# Mutating a minibinder against a DUF952 domain-containing protein from Euzebya

Target sequence: MTAGPVIVHVIGRDEWAAVADVLAPASLEVEGFVHCADPDQVAGVIERYYADRDDLLLLQIDVGRVEAPIVREDTTGRGEAFPHVYGPIPRAAVVDVTPA

Starting binder: QEWEMEVLEEFKVKSREEARILREEYIKLLKKLNNDGILYYVIIYRNKDGEIYLRIRKFRLLR

All structures and binding outcomes here were predicted by computation, and none was measured.

## Glycine for Met5, glutamate for Tyr45

Glycine in place of the binder's Met5 and glutamate in place of Tyr45: predicted to be unfavorable. Met5, in the first strand, had rested against target Val71, and Tyr45, in the third, against target Thr75. The candidate could not be placed reliably, so its contacts were unknown. Glycine removes a side chain and weakens strands, while glutamate brings charge to an acidic surface; either may have hurt.

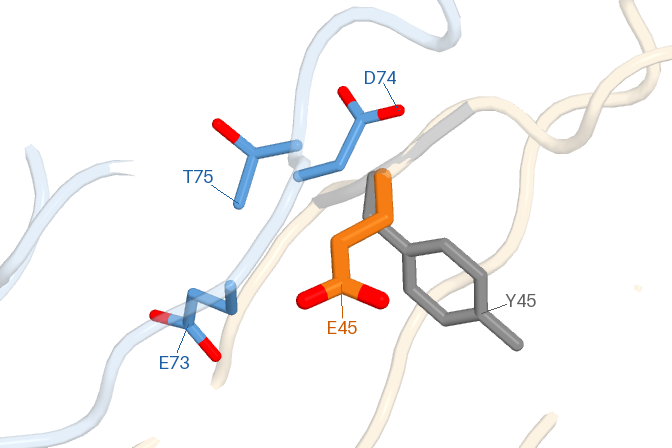
Glutamate in place of Tyr45, overlaid on the earlier pose near target Glu73, Asp74 and Thr75, with the old side chain gray, the new one orange and the target blue. These views use one predicted model apiece and draw its polar contacts as dashes; the text goes by what most predictions agree on, which may be fewer bonds.

## Lysine for Arg23, valine for Ile44, tyrosine for Phe59

Modeling suggested that, with lysine in place of Arg23, valine in place of Ile44 and tyrosine in place of Phe59, the binder lost affinity. In the baseline, helical Arg23 hydrogen-bonded to the backbone of target Val30, and Ile44 only grazed target Thr75. Phe59, in the fourth strand, lay against target Pro69, Val71 and Tyr86, a largely nonpolar patch that might resist an added hydroxyl. No dependable pose emerged to test that idea.

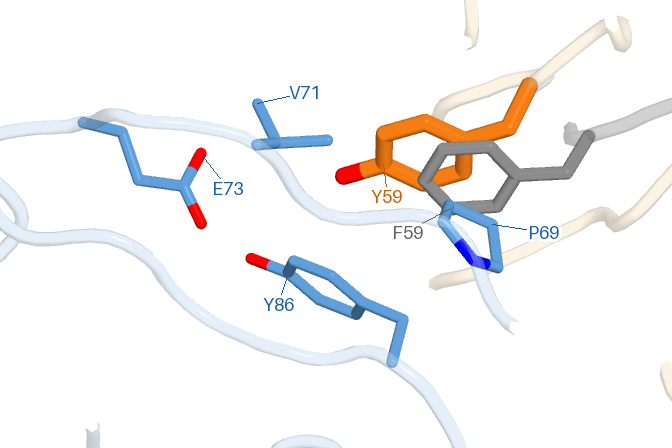
Tyrosine in place of Phe59, with target Pro69, Val71, Glu73 and Tyr86.

## Phenylalanine for Tyr45, methionine for Arg57

Carrying phenylalanine in place of Tyr45 and methionine in place of Arg57, the binder was expected to attach more firmly. Phe45 kept the contact with target Thr75. In the fourth strand, Arg57 had formed a salt bridge with target Glu73 and a hydrogen bond with target Tyr86. Met57 instead leaned on Tyr86, while the binder's Arg55 took over the salt bridge. This plausibly added nonpolar contact without leaving the acid unpaired. Both mutations entered the baseline.

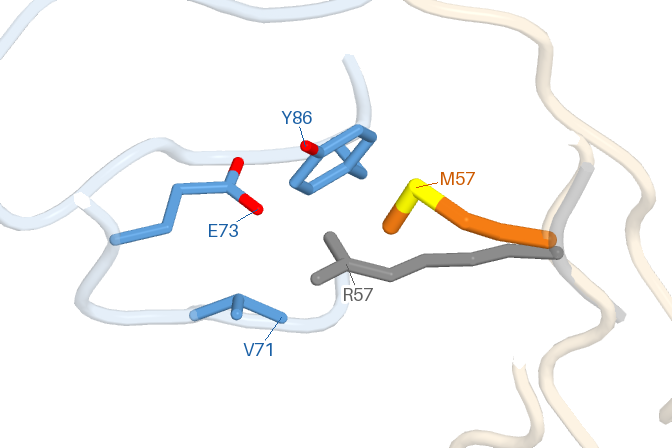
Methionine in place of Arg57, with target Val71, Glu73 and Tyr86.

## Alanine for Arg23, threonine for Ile43

Alanine in place of Arg23 and threonine in place of Ile43: strongly unfavorable in the prediction. Arg23 had hydrogen-bonded to the backbone of target Val30 and Glu31, which alanine's side chain cannot do. Ile43, in a loop, had nestled against target Phe33 and Tyr86, rings that probably suit polar threonine less well. The candidate's placement was uncertain, and the two effects could not be separated.

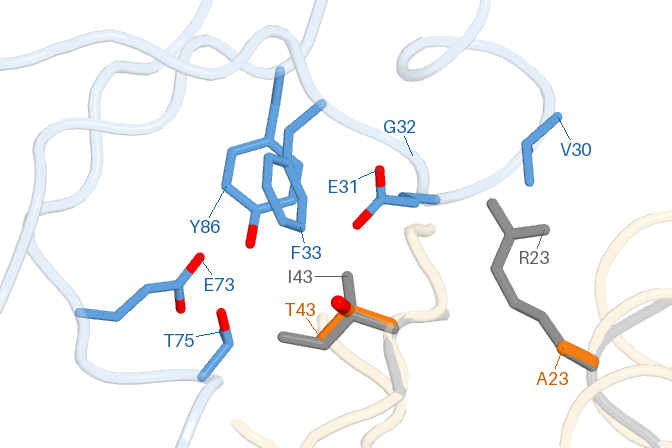
Threonine in place of Ile43 and alanine in place of Arg23, overlaid on the earlier pose near target Val30, Glu31, Phe33 and Tyr86.

## Arginine for Gln1

Modeling suggested that, with arginine in place of Gln1, the binder gained affinity. The N-terminal glutamine had touched target Glu67, and arginine kept that contact while adding a salt bridge. Because this mutation came alone, the gain belonged to it, most likely through charge pairing. Arg1 was carried forward.

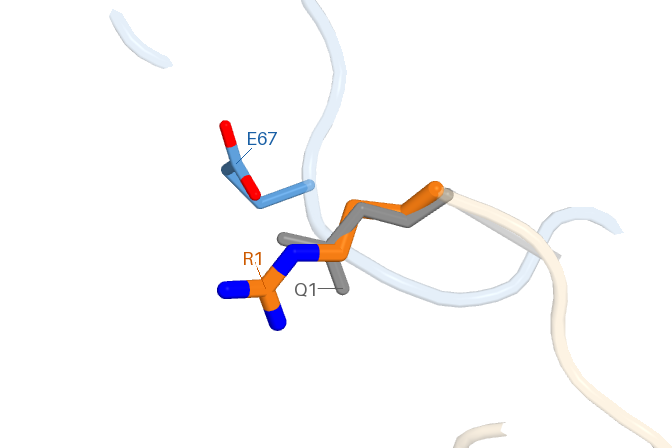
Arginine in place of Gln1, with target Glu67.

## Lysine for Glu24, proline for Ile43

With lysine in place of Glu24 and proline in place of Ile43, the binder was predicted to attach far less firmly. Helix position 24 made no lasting target contact in either form, and proline touched target Phe33 and Tyr86 as isoleucine had. The binder's Arg23 lost its hydrogen bond to the backbone of target Val30, but that hardly explained so large a drop.

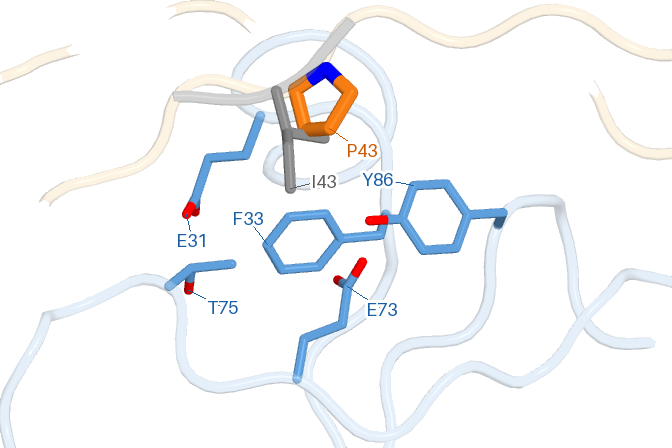
Proline in place of Ile43, with target Glu31, Phe33 and Tyr86.

## Leucine for Arg16, proline for Ile43, histidine for Asn47

Leucine in place of Arg16, proline in place of Ile43 and histidine in place of Asn47: computed to be favorable. Helix position 16 stayed off the interface, and Pro43 again met target Phe33 and Tyr86. In the third strand, Asn47 had only brushed target Gly77, whereas histidine's ring lay against both Thr76 and Gly77.

Backbone hydrogen bonds formed from binder Ile44 to target Glu31 and from binder Lys48 to target Thr76, and binder Phe45 reached target Phe33. Meanwhile, the binder's Arg23 let go of target Val30 and Glu31, and its Arg46 lost a backbone bond to target Thr75. The trade apparently paid, though no mutation could be credited alone. All three joined the baseline.

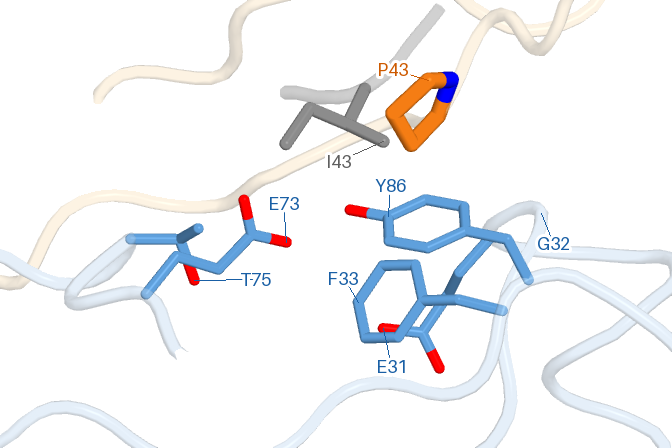
Proline in place of Ile43, with target Glu31, Gly32, Phe33 and Tyr86.

## Phenylalanine for Trp3, methionine for Phe45

Modeling suggested that, given phenylalanine in place of Trp3 and methionine in place of Phe45, the binder lost much of its affinity. Trp3, in the first strand, had covered target Pro69 and hydrogen-bonded to the backbone of target Glu67. Phenylalanine lacks tryptophan's hydrogen-bond donor, and flexible methionine may have replaced the flat ring against target Phe33 and Thr75 poorly. No trustworthy pose was found.

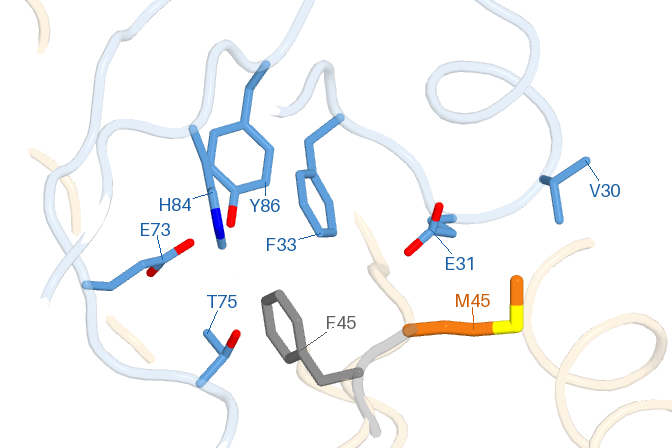
Methionine in place of Phe45, overlaid on the earlier pose near target Phe33 and Thr75.

## Glutamine for Arg1, tyrosine for Phe45

Carrying glutamine in place of Arg1 and tyrosine in place of Phe45, the binder was expected to hold far less firmly, and its pose was unresolved. Both mutations restored starting residues. Glutamine removed the positive charge beside target Glu67, while tyrosine's hydroxyl may have fitted badly now that the binder's ring reached target Phe33.

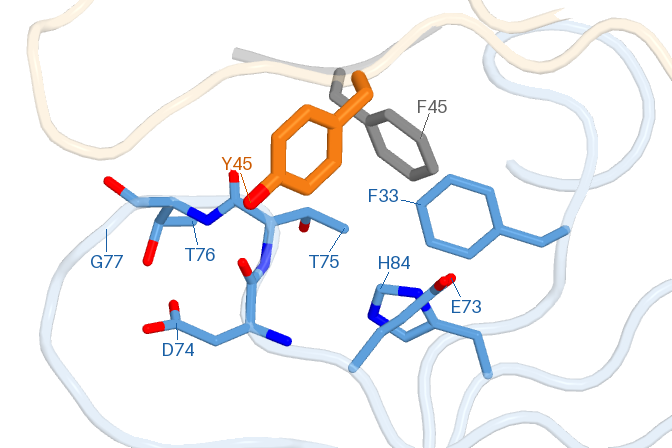
Tyrosine in place of Phe45, overlaid on the earlier pose near target Phe33, Glu73 and Thr75.

## Tyrosine for Phe45, methionine for Arg55

Tyrosine in place of Phe45 and methionine in place of Arg55: predicted to be very unfavorable. Tyr45 kept target Thr75 and made a backbone hydrogen bond with target Glu73, but left target Phe33. Uncharged Met55, in the fourth strand, gave up the salt bridge to Glu73.

The binder shifted, gaining contacts through Arg1, Arg23 and Ile27. However, its Trp3, Arg23 and Tyr41 lost hydrogen bonds to the backbone of target Glu67, Glu29 and Tyr86, respectively. The new contacts apparently did not compensate.

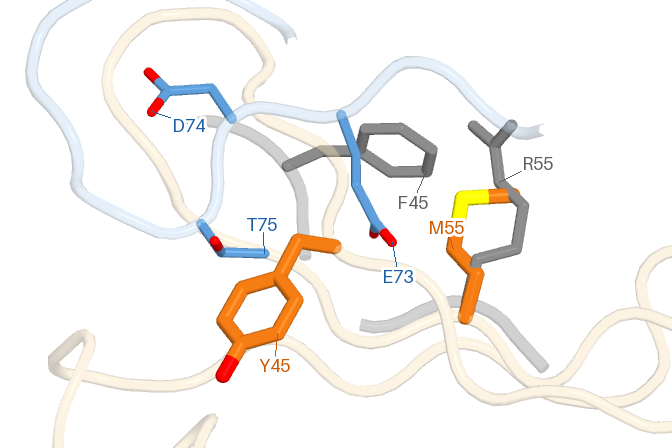
Tyrosine in place of Phe45 and methionine in place of Arg55, with the old binder overlaid on the new pose near target Glu73, Asp74 and Thr75.

## Isoleucine for Trp3, tyrosine for Lys48, asparagine for Arg55

Modeling suggested that, with isoleucine in place of Trp3, tyrosine in place of Lys48 and asparagine in place of Arg55, affinity fell sharply. The candidate had no reliable placement. Isoleucine could not supply Trp3's side-chain hydrogen bond, nor asparagine the salt bridge to target Glu73. The binder's loop residue Lys48 had hydrogen-bonded to the backbone of target Thr76 and Gly77 and lain against Arg78, a fit that a bulky ring might disturb.

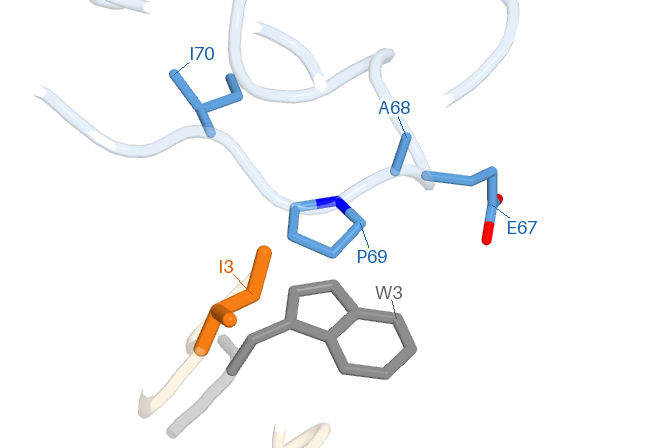
Isoleucine in place of Trp3, overlaid on the earlier pose near target Glu67, Ala68 and Pro69.

## Glutamate for Arg1, lysine for Arg20, valine for Phe59

Bearing glutamate in place of Arg1, lysine in place of Arg20 and valine in place of Phe59, the binder was predicted to attach less firmly. Glu1 lost touch with target Glu67, consistent with like charges repelling. Helix position 20 still only skimmed target Val30. The smaller Val59 kept target Pro69 and Val71 but no longer reached Tyr86. Although binder Tyr41 and Met57 found new contacts, Trp3 and Tyr41 lost their hydrogen bonds, and Phe45 left target Phe33.

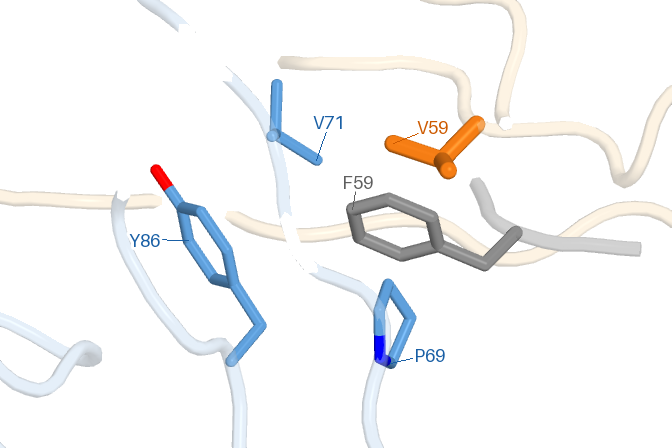
Valine in place of Phe59, with target Pro69, Val71 and Tyr86.

## Serine for His47, leucine for Arg55, valine for Phe59

Serine in place of His47, leucine in place of Arg55 and valine in place of Phe59: highly unfavorable, as modeled. The mutations removed the ring against target Thr76 and Gly77, the charge paired with target Glu73, and the ring spanning target Pro69, Val71 and Tyr86. Any of these could have mattered, and the pose was too uncertain to say which.

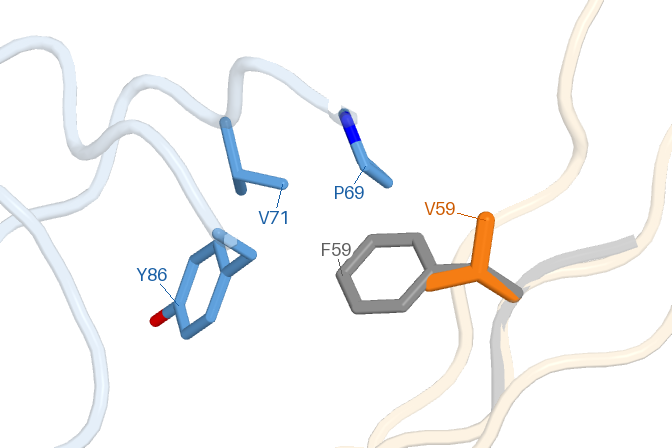
Valine in place of Phe59, overlaid on the earlier pose near target Pro69, Val71 and Tyr86.

## Lysine for Glu24, arginine for Tyr41

Modeling suggested that, with lysine in place of Glu24 and arginine in place of Tyr41, the binder gained a great deal of affinity. Lys24 made no stable target contact. In the second strand, Arg41 lay against target Tyr86 and hydrogen-bonded to its backbone, as tyrosine had. Binder Leu39 gained contact with target Pro69, while binder Tyr53 lost a hydrogen bond to target Thr75.

These small changes did not explain the size of the gain. Added positive charge may have suited the acidic target, although Lys24 had also appeared in a much poorer candidate. Both mutations passed into the baseline.

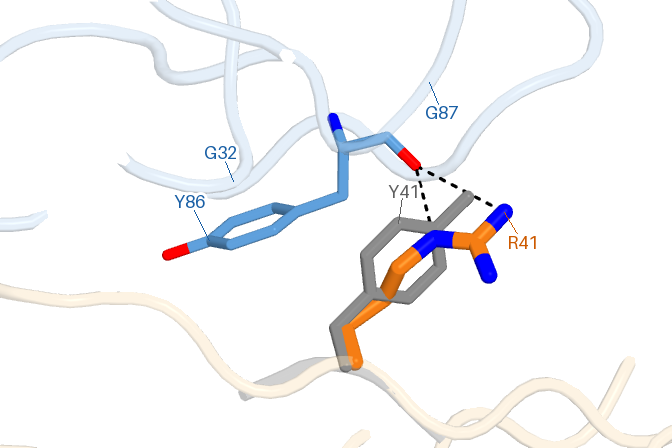
Arginine in place of Tyr41, with target Gly32, Tyr86 and Gly87.

## Valine for Leu39, alanine for Pro43, lysine for Arg46

Carrying valine in place of Leu39, alanine in place of Pro43 and lysine in place of Arg46, the binder was expected to attach about as firmly as before. Val39, in the second strand, slackened the contact with target Pro69, and Ala43 kept target Phe33 but lost Tyr86. Position 46 remained marginal. New contacts from binder Met5 to target Val71 and from binder Arg23 to the backbone of target Leu28 may have offset the losses. The baseline stood.

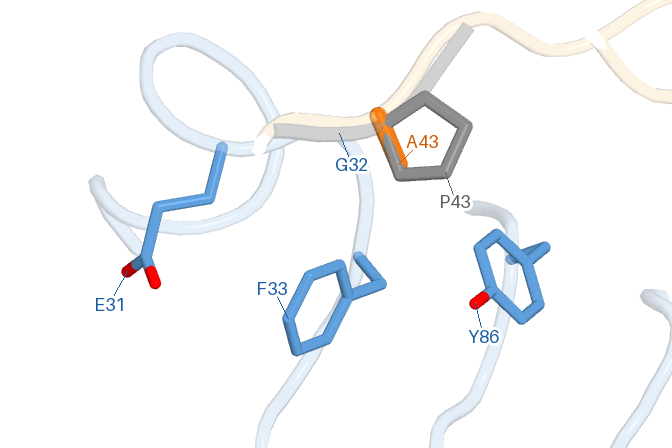
Alanine in place of Pro43, with target Glu31, Gly32, Phe33 and Tyr86.

## Glutamine for Arg41, methionine for Pro43, valine for Leu54

Glutamine in place of Arg41, methionine in place of Pro43 and valine in place of Leu54: predicted to be markedly unfavorable. Gln41 exchanged its hold on target Tyr86 for contact with Pro69. Met43 touched target Gly32 instead of Phe33 and Tyr86, and binder Phe45 also lost Phe33. Position 54, in the fourth strand, stayed off the interface. Withdrawal from the target's aromatic pair was the likely cost.

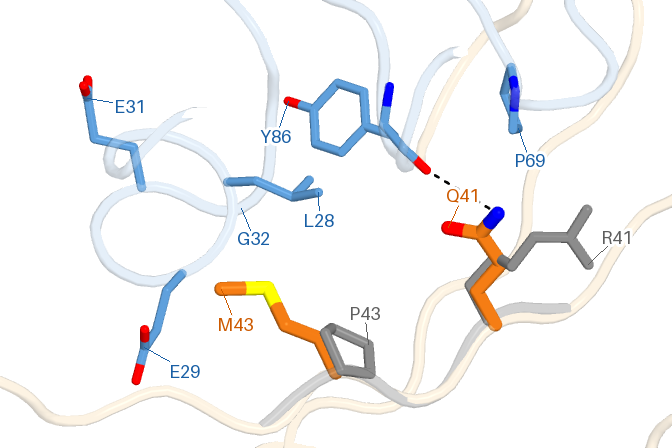
Methionine in place of Pro43 and glutamine in place of Arg41, with the old binder overlaid on the new pose near target Gly32, Pro69 and Tyr86.

## Arginine for Pro43, serine for Lys48

Modeling suggested that, with arginine in place of Pro43 and serine in place of Lys48, the binder lost much affinity, and no convincing pose remained. Long, charged arginine may have been a poor fit where proline met target Phe33 and Tyr86. Serine could still make backbone bonds, but probably lacked lysine's reach along target Gly77 and Arg78.

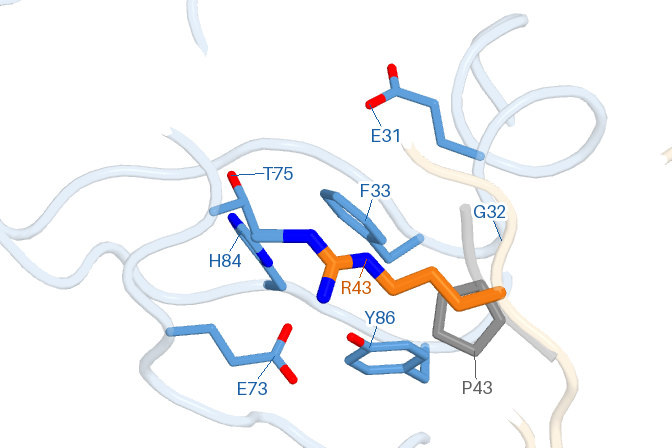
Arginine in place of Pro43, overlaid on the earlier pose near target Phe33, Glu73 and Tyr86.

## The final design and what the target wants

The best design was the baseline that had gained Lys24 and Arg41, while retaining Arg1, Leu16, Pro43, Phe45, His47 and Met57. It was predicted to bind far better than the starting binder, with a confidently modeled interface.

Final binder: REWEMEVLEEFKVKSLEEARILRKEYIKLLKKLNNDGILYRVPIFRHKDGEIYLRIMKFRLLR

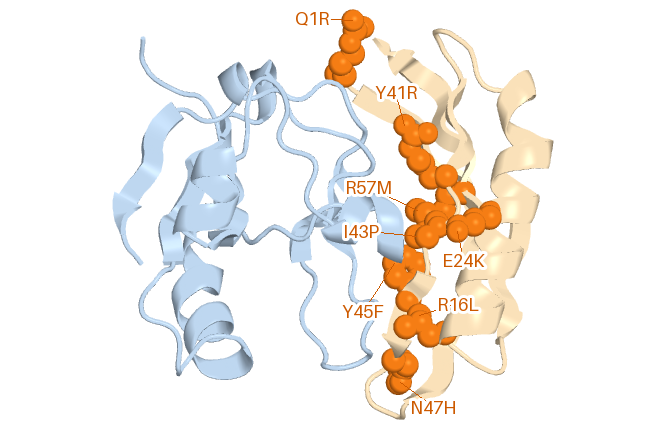
The final complex, with the target pale blue, the binder pale orange and the mutated side chains as orange spheres.

The predictions favored nonpolar cover over the target's Phe33, Pro69, Val71 and Tyr86, supplied by the binder's Trp3, Leu39, Pro43, Phe45, Met57 and Phe59. Position 43 appeared to suit a compact nonpolar residue, with proline's effect depending on the accompanying mutations.

They also favored arginine at binder positions 1 and 55, paired with target Glu67 and Glu73. Hydrogen bonds to the target's backbone came from binder Trp3, Arg23, Arg41, Ile44 and Lys48, while His47 lay along the target's Thr76 and Gly77.

The predictions argued against an acid at binder position 1, an uncharged residue at 55, a polar or long side chain at 43, and replacing Trp3, Phe45, Lys48 or Phe59. Only Arg1 was tested alone, so the other preferences remained inferences from combined mutations.